Engineer: A tyrosine within a Cys-Pro-Tyr-Cys motif marks this site on mitochondrial glutaredoxin-2, the target of a helical minibinder of 81 residues.

The target is: MGKEQARKIVEEAITKDKVVVFSKTYCPYCKMAKGSLDKVGAKYVVIELDNRNDGGAIQDALAEITGARTVPRVFISGKCIGGGSETQNLEKSGQLATMVA

The starting binder is: SIKEFFSRLDKKFKEAIAEIAKISPKIAADLAEDMKMMLDFYYNQLVENGIEELSPEQQERAARLLQDFFNKELADSLRNQ

This is the structural model for those sequences.
């Protein structure tokens, strides 16, 4: 998988859907981010990188686009809001509900 | 204290990552970033809830969860080589 194709996949996903979570199925932080989104009633798309052959390339592209390769990488309206900690903080403050409304 | 516990875990994972760096510096660097995030996140979550100590059982559970995450990330990284 080339860098250009992986970057295109990320850019298309975050443009297509309002809320996108790049995730791995076994990651506790990914589960927490999804939990915060569930609590505010968000509709979100999940891309499980550990279930894809190109998962590593996508993760590298996320590092280039956002400055961090770690999952979760949460996007709202095309903008990365951070990972699990930032999503939870926004949920606790009530801001997450506004952002996904 | 949770500070001492997480310091010991950090040292343990840094030592394991140093061995991985002999094989793949990129995988080691990626794991270091992942483990830093995991350790910081769990530590900060405990601090936010006012927790200063973990029982031996709680420490053992946390260590197992972190080790399982490390092993799965390593396996995933090797598969994507």

Analyst: Every structure and binding effect here is computed, and however reasonable it looks, none is measured.

Engineer: Each mutant is compared with its parent, the best design so far. What does D76N/N80Q do in binder helix 3?

Analyst: It is predicted to be very helpful, and becomes the parent. Asn76 trades a salt bridge with target Lys24 for packing on target Asp50. Where Asn80 rests against target Gly56, the longer Gln80 hydrogen-bonds to the backbone of target Arg52, Gly55 and Gly56. Its reach probably suits this exposed backbone.

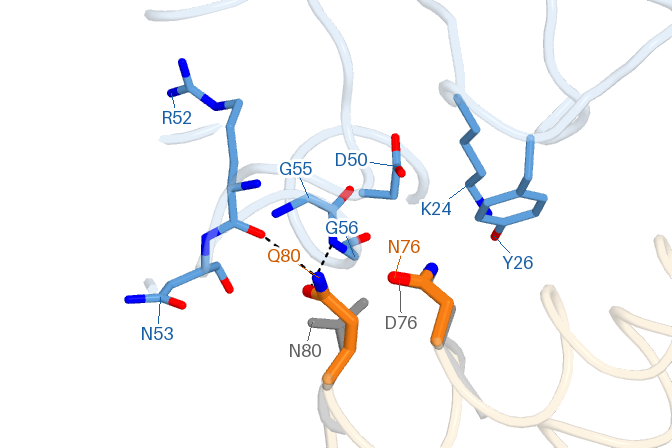
D76N/N80Q, with old side chains gray, new ones orange, and target residues including Lys24, Asp50 and Gly56 blue. The close-ups each come from a single predicted structure, whose polar contacts are dashed; the discussion ignores those that don't recur across predictions.

Engineer: What about D30Y/F69V/R79L?

Analyst: The prediction is very harmful, with no reliable binding pose. In the parent, Asp30 in helix 2 pairs with target Arg69, while in helix 3 Phe69 covers target Tyr26 and Cys27, and Arg79 grazes target Asp50. Lost charge or lost packing could be responsible.

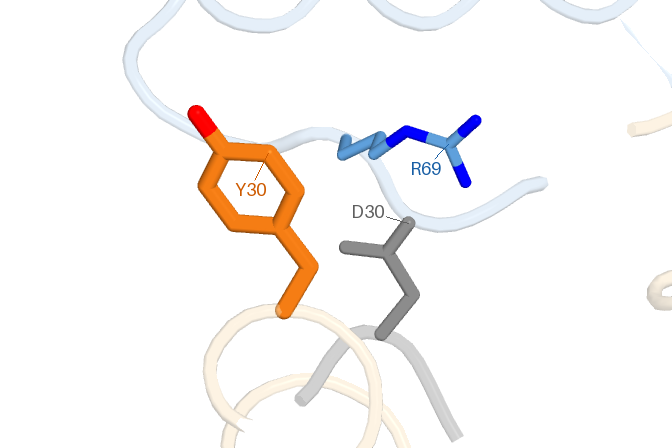
D30Y laid onto the parent's pose, beside target Arg69.

Engineer: And M38Q/F41N/R79Y?

Analyst: This is predicted to be harmful. In helix 2, position 38 shifts from target Pro28 to Tyr29. Asn41 keeps target Tyr29 and adds a backbone hydrogen bond, but loses the phenylalanine's contact with target Met32. Binder Met37 also leaves Tyr29, and Tyr79 only brushes target Asn53. Polar amides may cover this hydrophobic patch poorly.

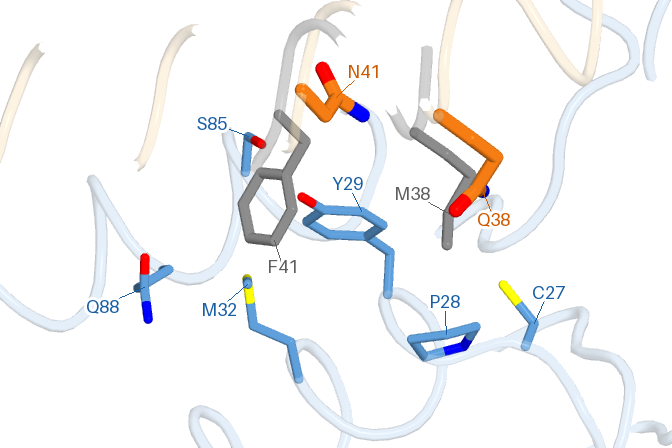
M38Q/F41N near target Pro28, Tyr29 and Met32.

Engineer: How does Q80R fare?

Analyst: It comes out as very harmful in the prediction, leaving no dependable pose. The parent's Gln80 hydrogen-bonds to the target backbone, and a longer, charged arginine may not fit there, particularly near target Lys24 and Arg52.

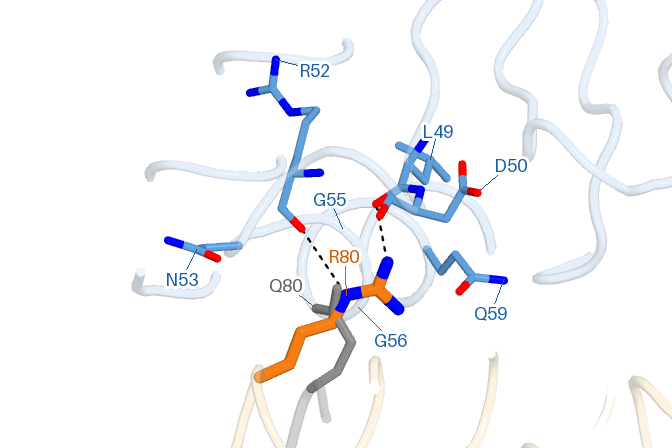
Q80R near target Arg52, Gly55 and Gly56.

Engineer: What happens with M37Y/R79V?

Analyst: A harmful effect is predicted. Tyr37 lies against target Tyr29 and Thr70 just as methionine does, and Val79 gives up only a faint touch on target Asp50. Binder Glu33 and Asp34 even gain contacts with target Arg69, so the contacts do not explain the decline.

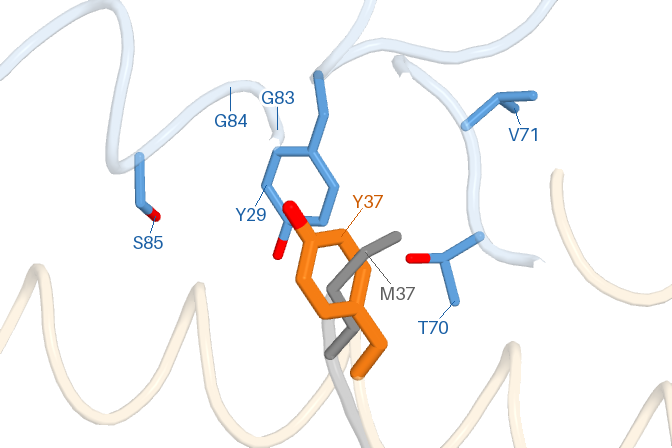
M37Y beside target Tyr29, Thr70 and Val71.

Engineer: And the reversion Q80N?

Analyst: It is expected to be harmful. Asn80 rests on target Gly56 without the glutamine's backbone hydrogen bonds, presumably because it is one methylene shorter. Since Asn76 stays, this shows that Gln80 contributes to the earlier gain.

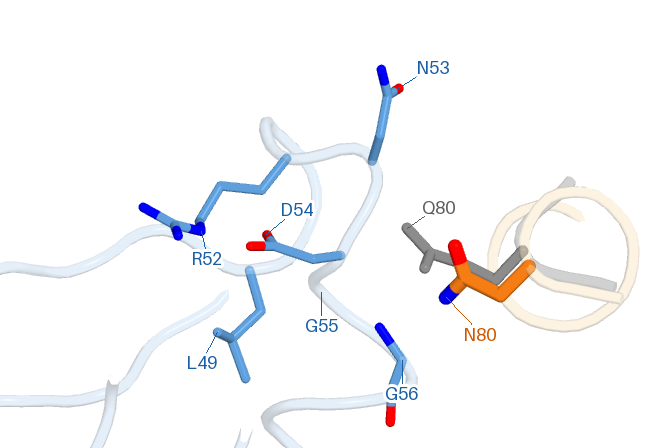
Q80N near target Arg52, Gly55 and Gly56.

Engineer: What does E33R/Y42R do in helix 2?

Analyst: The pair is predicted to be very harmful, and the binder's placement becomes uncertain. In the parent, Glu33 meets target Thr70 and Tyr42 skims target Pro28. Added positive charge near target Arg69 may be unwelcome, but neither substitution is isolated.

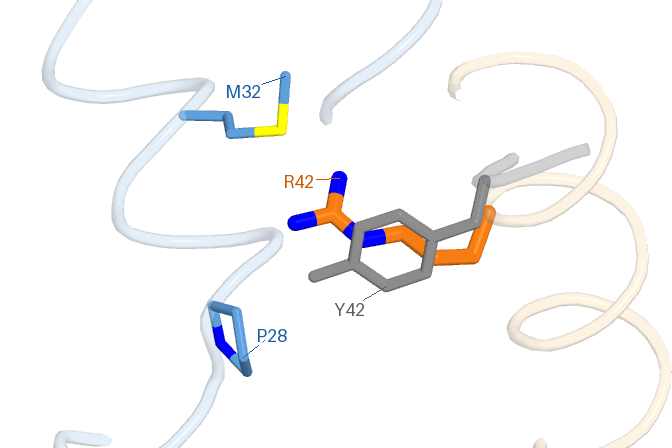
Y42R laid onto the parent's pose, near target Pro28 and Met32.

Engineer: How about Q80W?

Analyst: This substitution is predicted to be helpful, and is carried forward. Trp80 keeps a hydrogen bond to the backbone of target Arg52 and spreads over target Lys24, Leu49, Asp50, Asn53, Gly55 and Gly56. The broad ring apparently repays the lost hydrogen bonds to the glycines. Elsewhere, binder Asp30 and Asp34 gain polar contacts with target Arg69, and binder Phe41 reaches target Pro28.

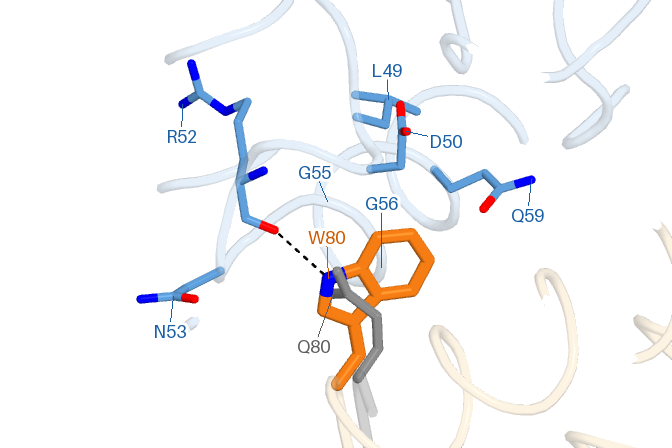
Q80W among target Leu49, Asp50, Arg52, Asn53 and Gly56.

Engineer: What comes of D30Y/M37Q/W80Q?

Analyst: It is predicted to be very harmful, with no trustworthy pose. It removes Asp30's salt bridge to target Arg69, the methionine against target Tyr29 and Thr70, and the tryptophan's broad packing. Their shares cannot be separated here.

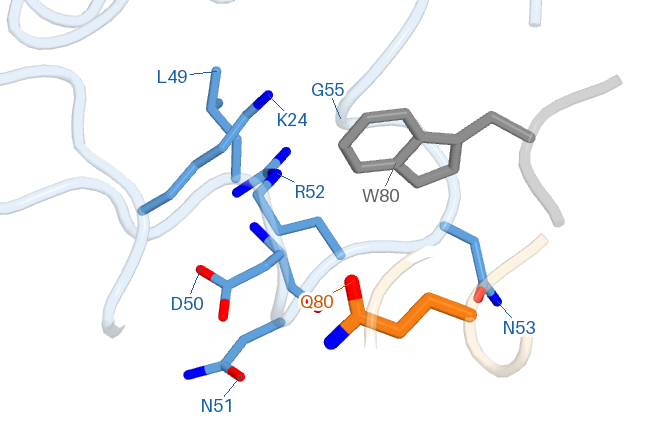
W80Q laid onto the parent's pose, near target Lys24, Leu49 and Arg52.

Engineer: And D30Y/M37Q, keeping Trp80?

Analyst: Again the prediction is very harmful, and no pose is convincing. Trp80 evidently cannot offset the changes facing target Arg69, Tyr29 and Thr70.

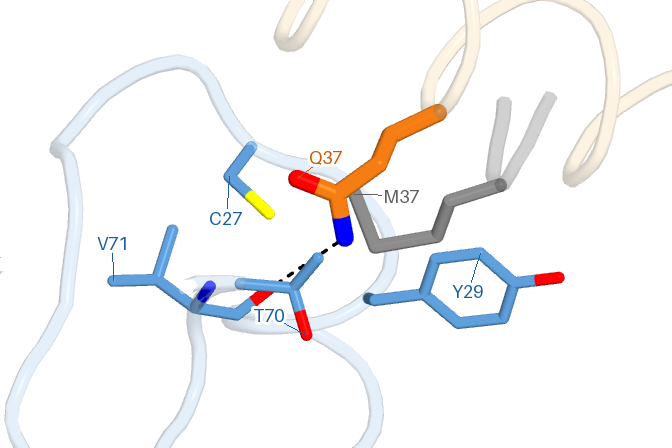
M37Q beside target Tyr29, Thr70 and Val71.

Engineer: What about Y42R/F69L/K72F?

Analyst: This mutant is computed to be very harmful, with no settled placement. The parent's Phe69 and Lys72 both lean on target Tyr26, and Tyr42 lies at the edge of target Pro28. Reshaping both areas may disturb the fit, but no single substitution can be blamed.

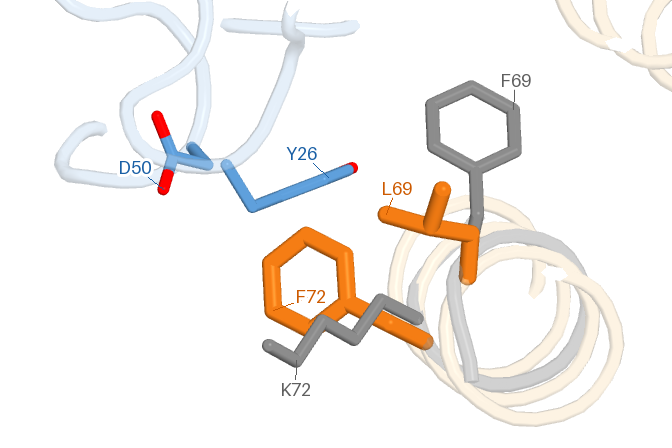
F69L/K72F laid onto the parent's pose, near target Tyr26 and Asp50.

Engineer: How does D30Y/K72L do?

Analyst: A very harmful result is predicted, and the new contacts cannot be read reliably. It replaces both the aspartate paired with target Arg69 and the lysine lying along target Tyr26.

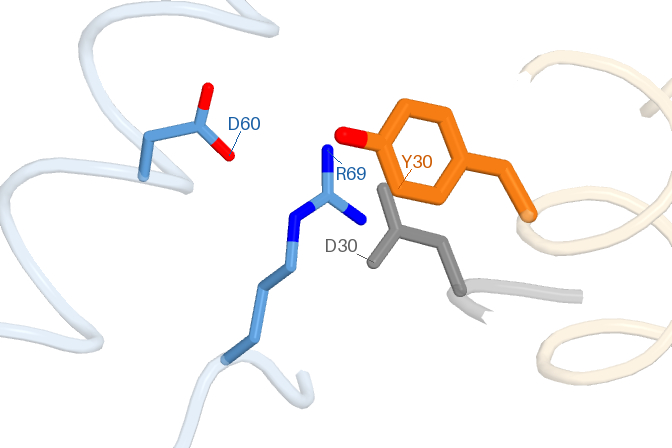
D30Y near target Asp60 and Arg69.

Engineer: And D30Y by itself?

Analyst: Even alone it is predicted to be very harmful, with no clear pose. Although Asp30 sits near the like charge of target Asp60, it holds target Arg69 through packing, a salt bridge and a backbone hydrogen bond. This parent seems to depend on that anchor.

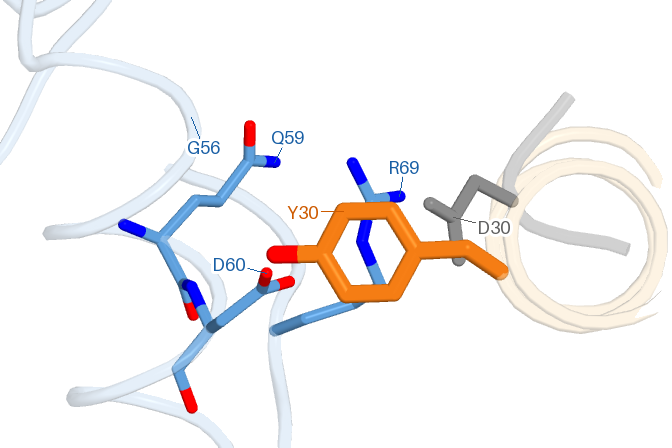
D30Y laid onto the parent's pose, near target Gln59, Asp60 and Arg69.

Engineer: What follows from K26S/P56E/W80N?

Analyst: The set is predicted to be very harmful, leaving the pose unresolved. In the parent, Lys26 in helix 2 forms a salt bridge with target Asp60, while Pro56 makes no lasting target contact. Shrinking Trp80 is a plausible cause, given asparagine's earlier showing.

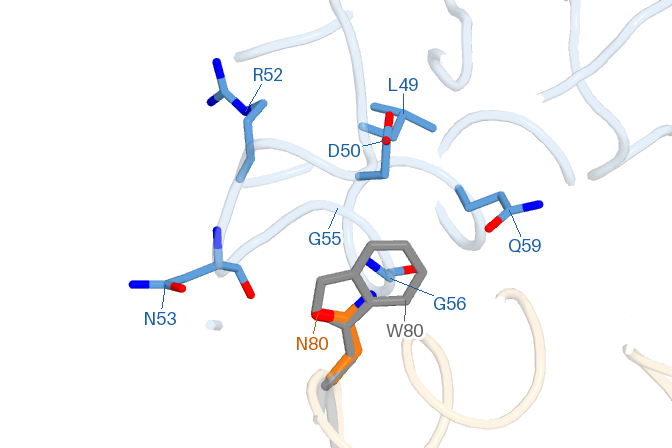
W80N laid onto the parent's pose, near target Leu49, Arg52 and Gly56.

Engineer: And D30Q/E33K/E73G?

Analyst: Very harmful is the prediction, again without a credible pose. The binder loses acids facing target Arg69, as well as Glu73, which pairs with target Lys24 and hydrogen-bonds to target Tyr26. The charge shift probably suits these basic target residues badly, and glycine may weaken helix 3.

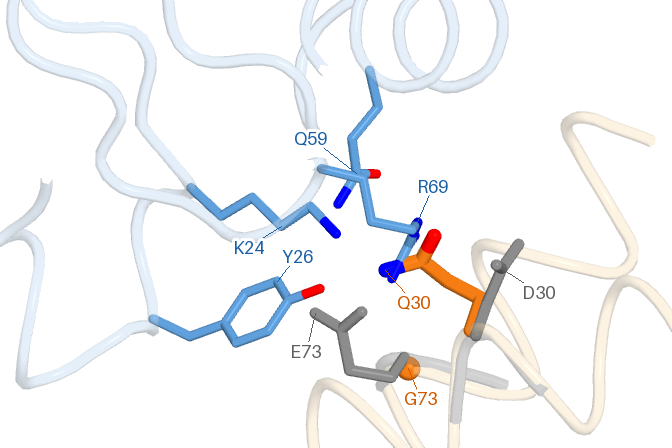
D30Q/E73G laid onto the parent's pose, near target Lys24, Tyr26 and Arg69.

Engineer: What about D30Y/M37Q/F69L?

Analyst: It is predicted to be helpful, and becomes the parent. Tyr30 lies against target Arg69, Gln37 keeps the packing on target Tyr29 and Thr70 while adding a hydrogen bond to the backbone of target Val71, and Leu69 stays on target Tyr26. The salt bridges from binder positions 26, 30 and 34 disappear.

Only F69L separates this from the very harmful D30Y/M37Q, so leucine makes the difference in this background. Its smaller size might let the helices settle differently, though its contacts do not show why.

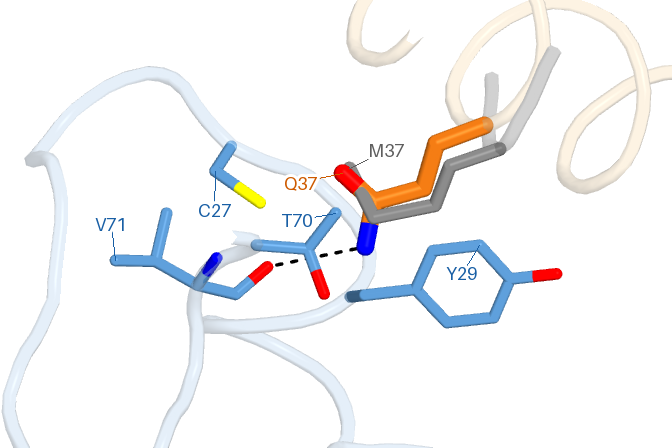
M37Q near target Cys27, Tyr29, Thr70 and Val71.

Engineer: How does A16R/Y30F/W80Q fare?

Analyst: It is predicted to be harmless, about level with the parent, which is kept. Arg16 in helix 1, like alanine, has no steady contact with the target. Phe30 still meets target Arg69, suggesting that the hydroxyl is dispensable. Gln80 exchanges broad packing for hydrogen bonds to target Gly55 and Gly56. Binder Asn76 and Arg79 lose hydrogen bonds, while Asp34 gains a salt bridge with target Lys24, so gains and losses may cancel.

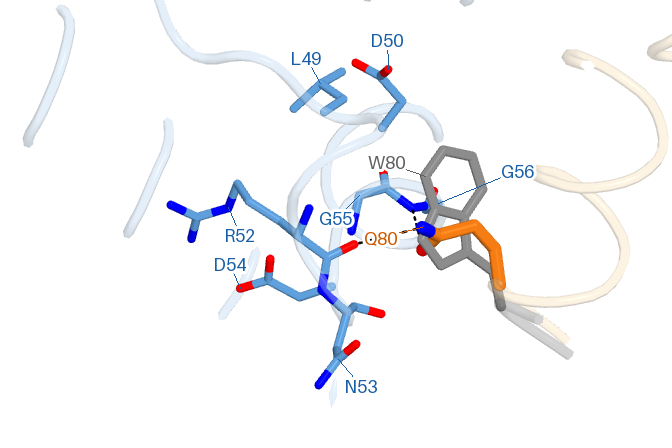
W80Q near target Arg52, Gly55 and Gly56.

Engineer: Which design is best overall?

Analyst: The one carrying D30Y/M37Q/F69L/D76N/N80W, which is predicted to be far better than the start and has a confidently modelled interface.

Its sequence is: SIKEFFSRLDKKFKEAIAEIAKISPKIAAYLAEDMKQMLDFYYNQLVENGIEELSPEQQERAARLLQDLFNKELANSLRWQ

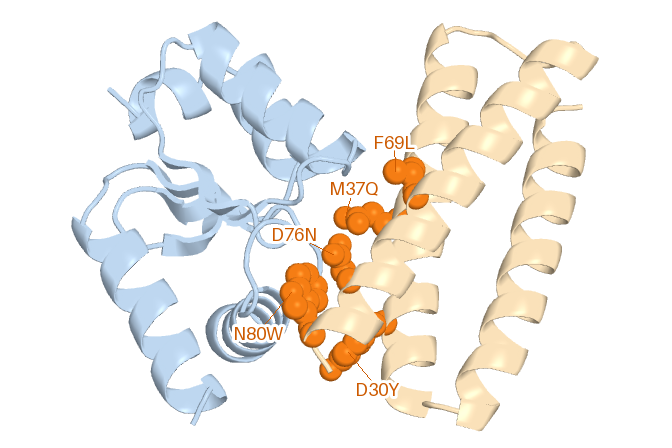
The final complex, with the target pale blue, the binder pale orange, and side chains that differ from the start as orange spheres.

Engineer: What does this target want from a binder?

Analyst: The predictions favor tryptophan at binder position 80, against the target stretch from Leu49 to Gly56, with glutamine as an alternative. Nearby, binder Arg79 hydrogen-bonds to the same loop, Glu73 pairs with target Lys24, and Leu69, Lys72 and Asn76 surround target Tyr26. On helix 2, they favor hydrophobic Phe41 over target Pro28, Tyr29 and Met32, and Gln37 reaching the backbone of target Val71. An aromatic ring at binder position 30 suits target Arg69, but among these mutants only alongside both Gln37 and Leu69.

They disfavor arginine or asparagine at position 80 and replacing Asp30 with tyrosine alone. On the weaker evidence of combined substitutions, they also disfavor polar amides at 38 and 41, positive charges at 33 and 42, and losing Glu73.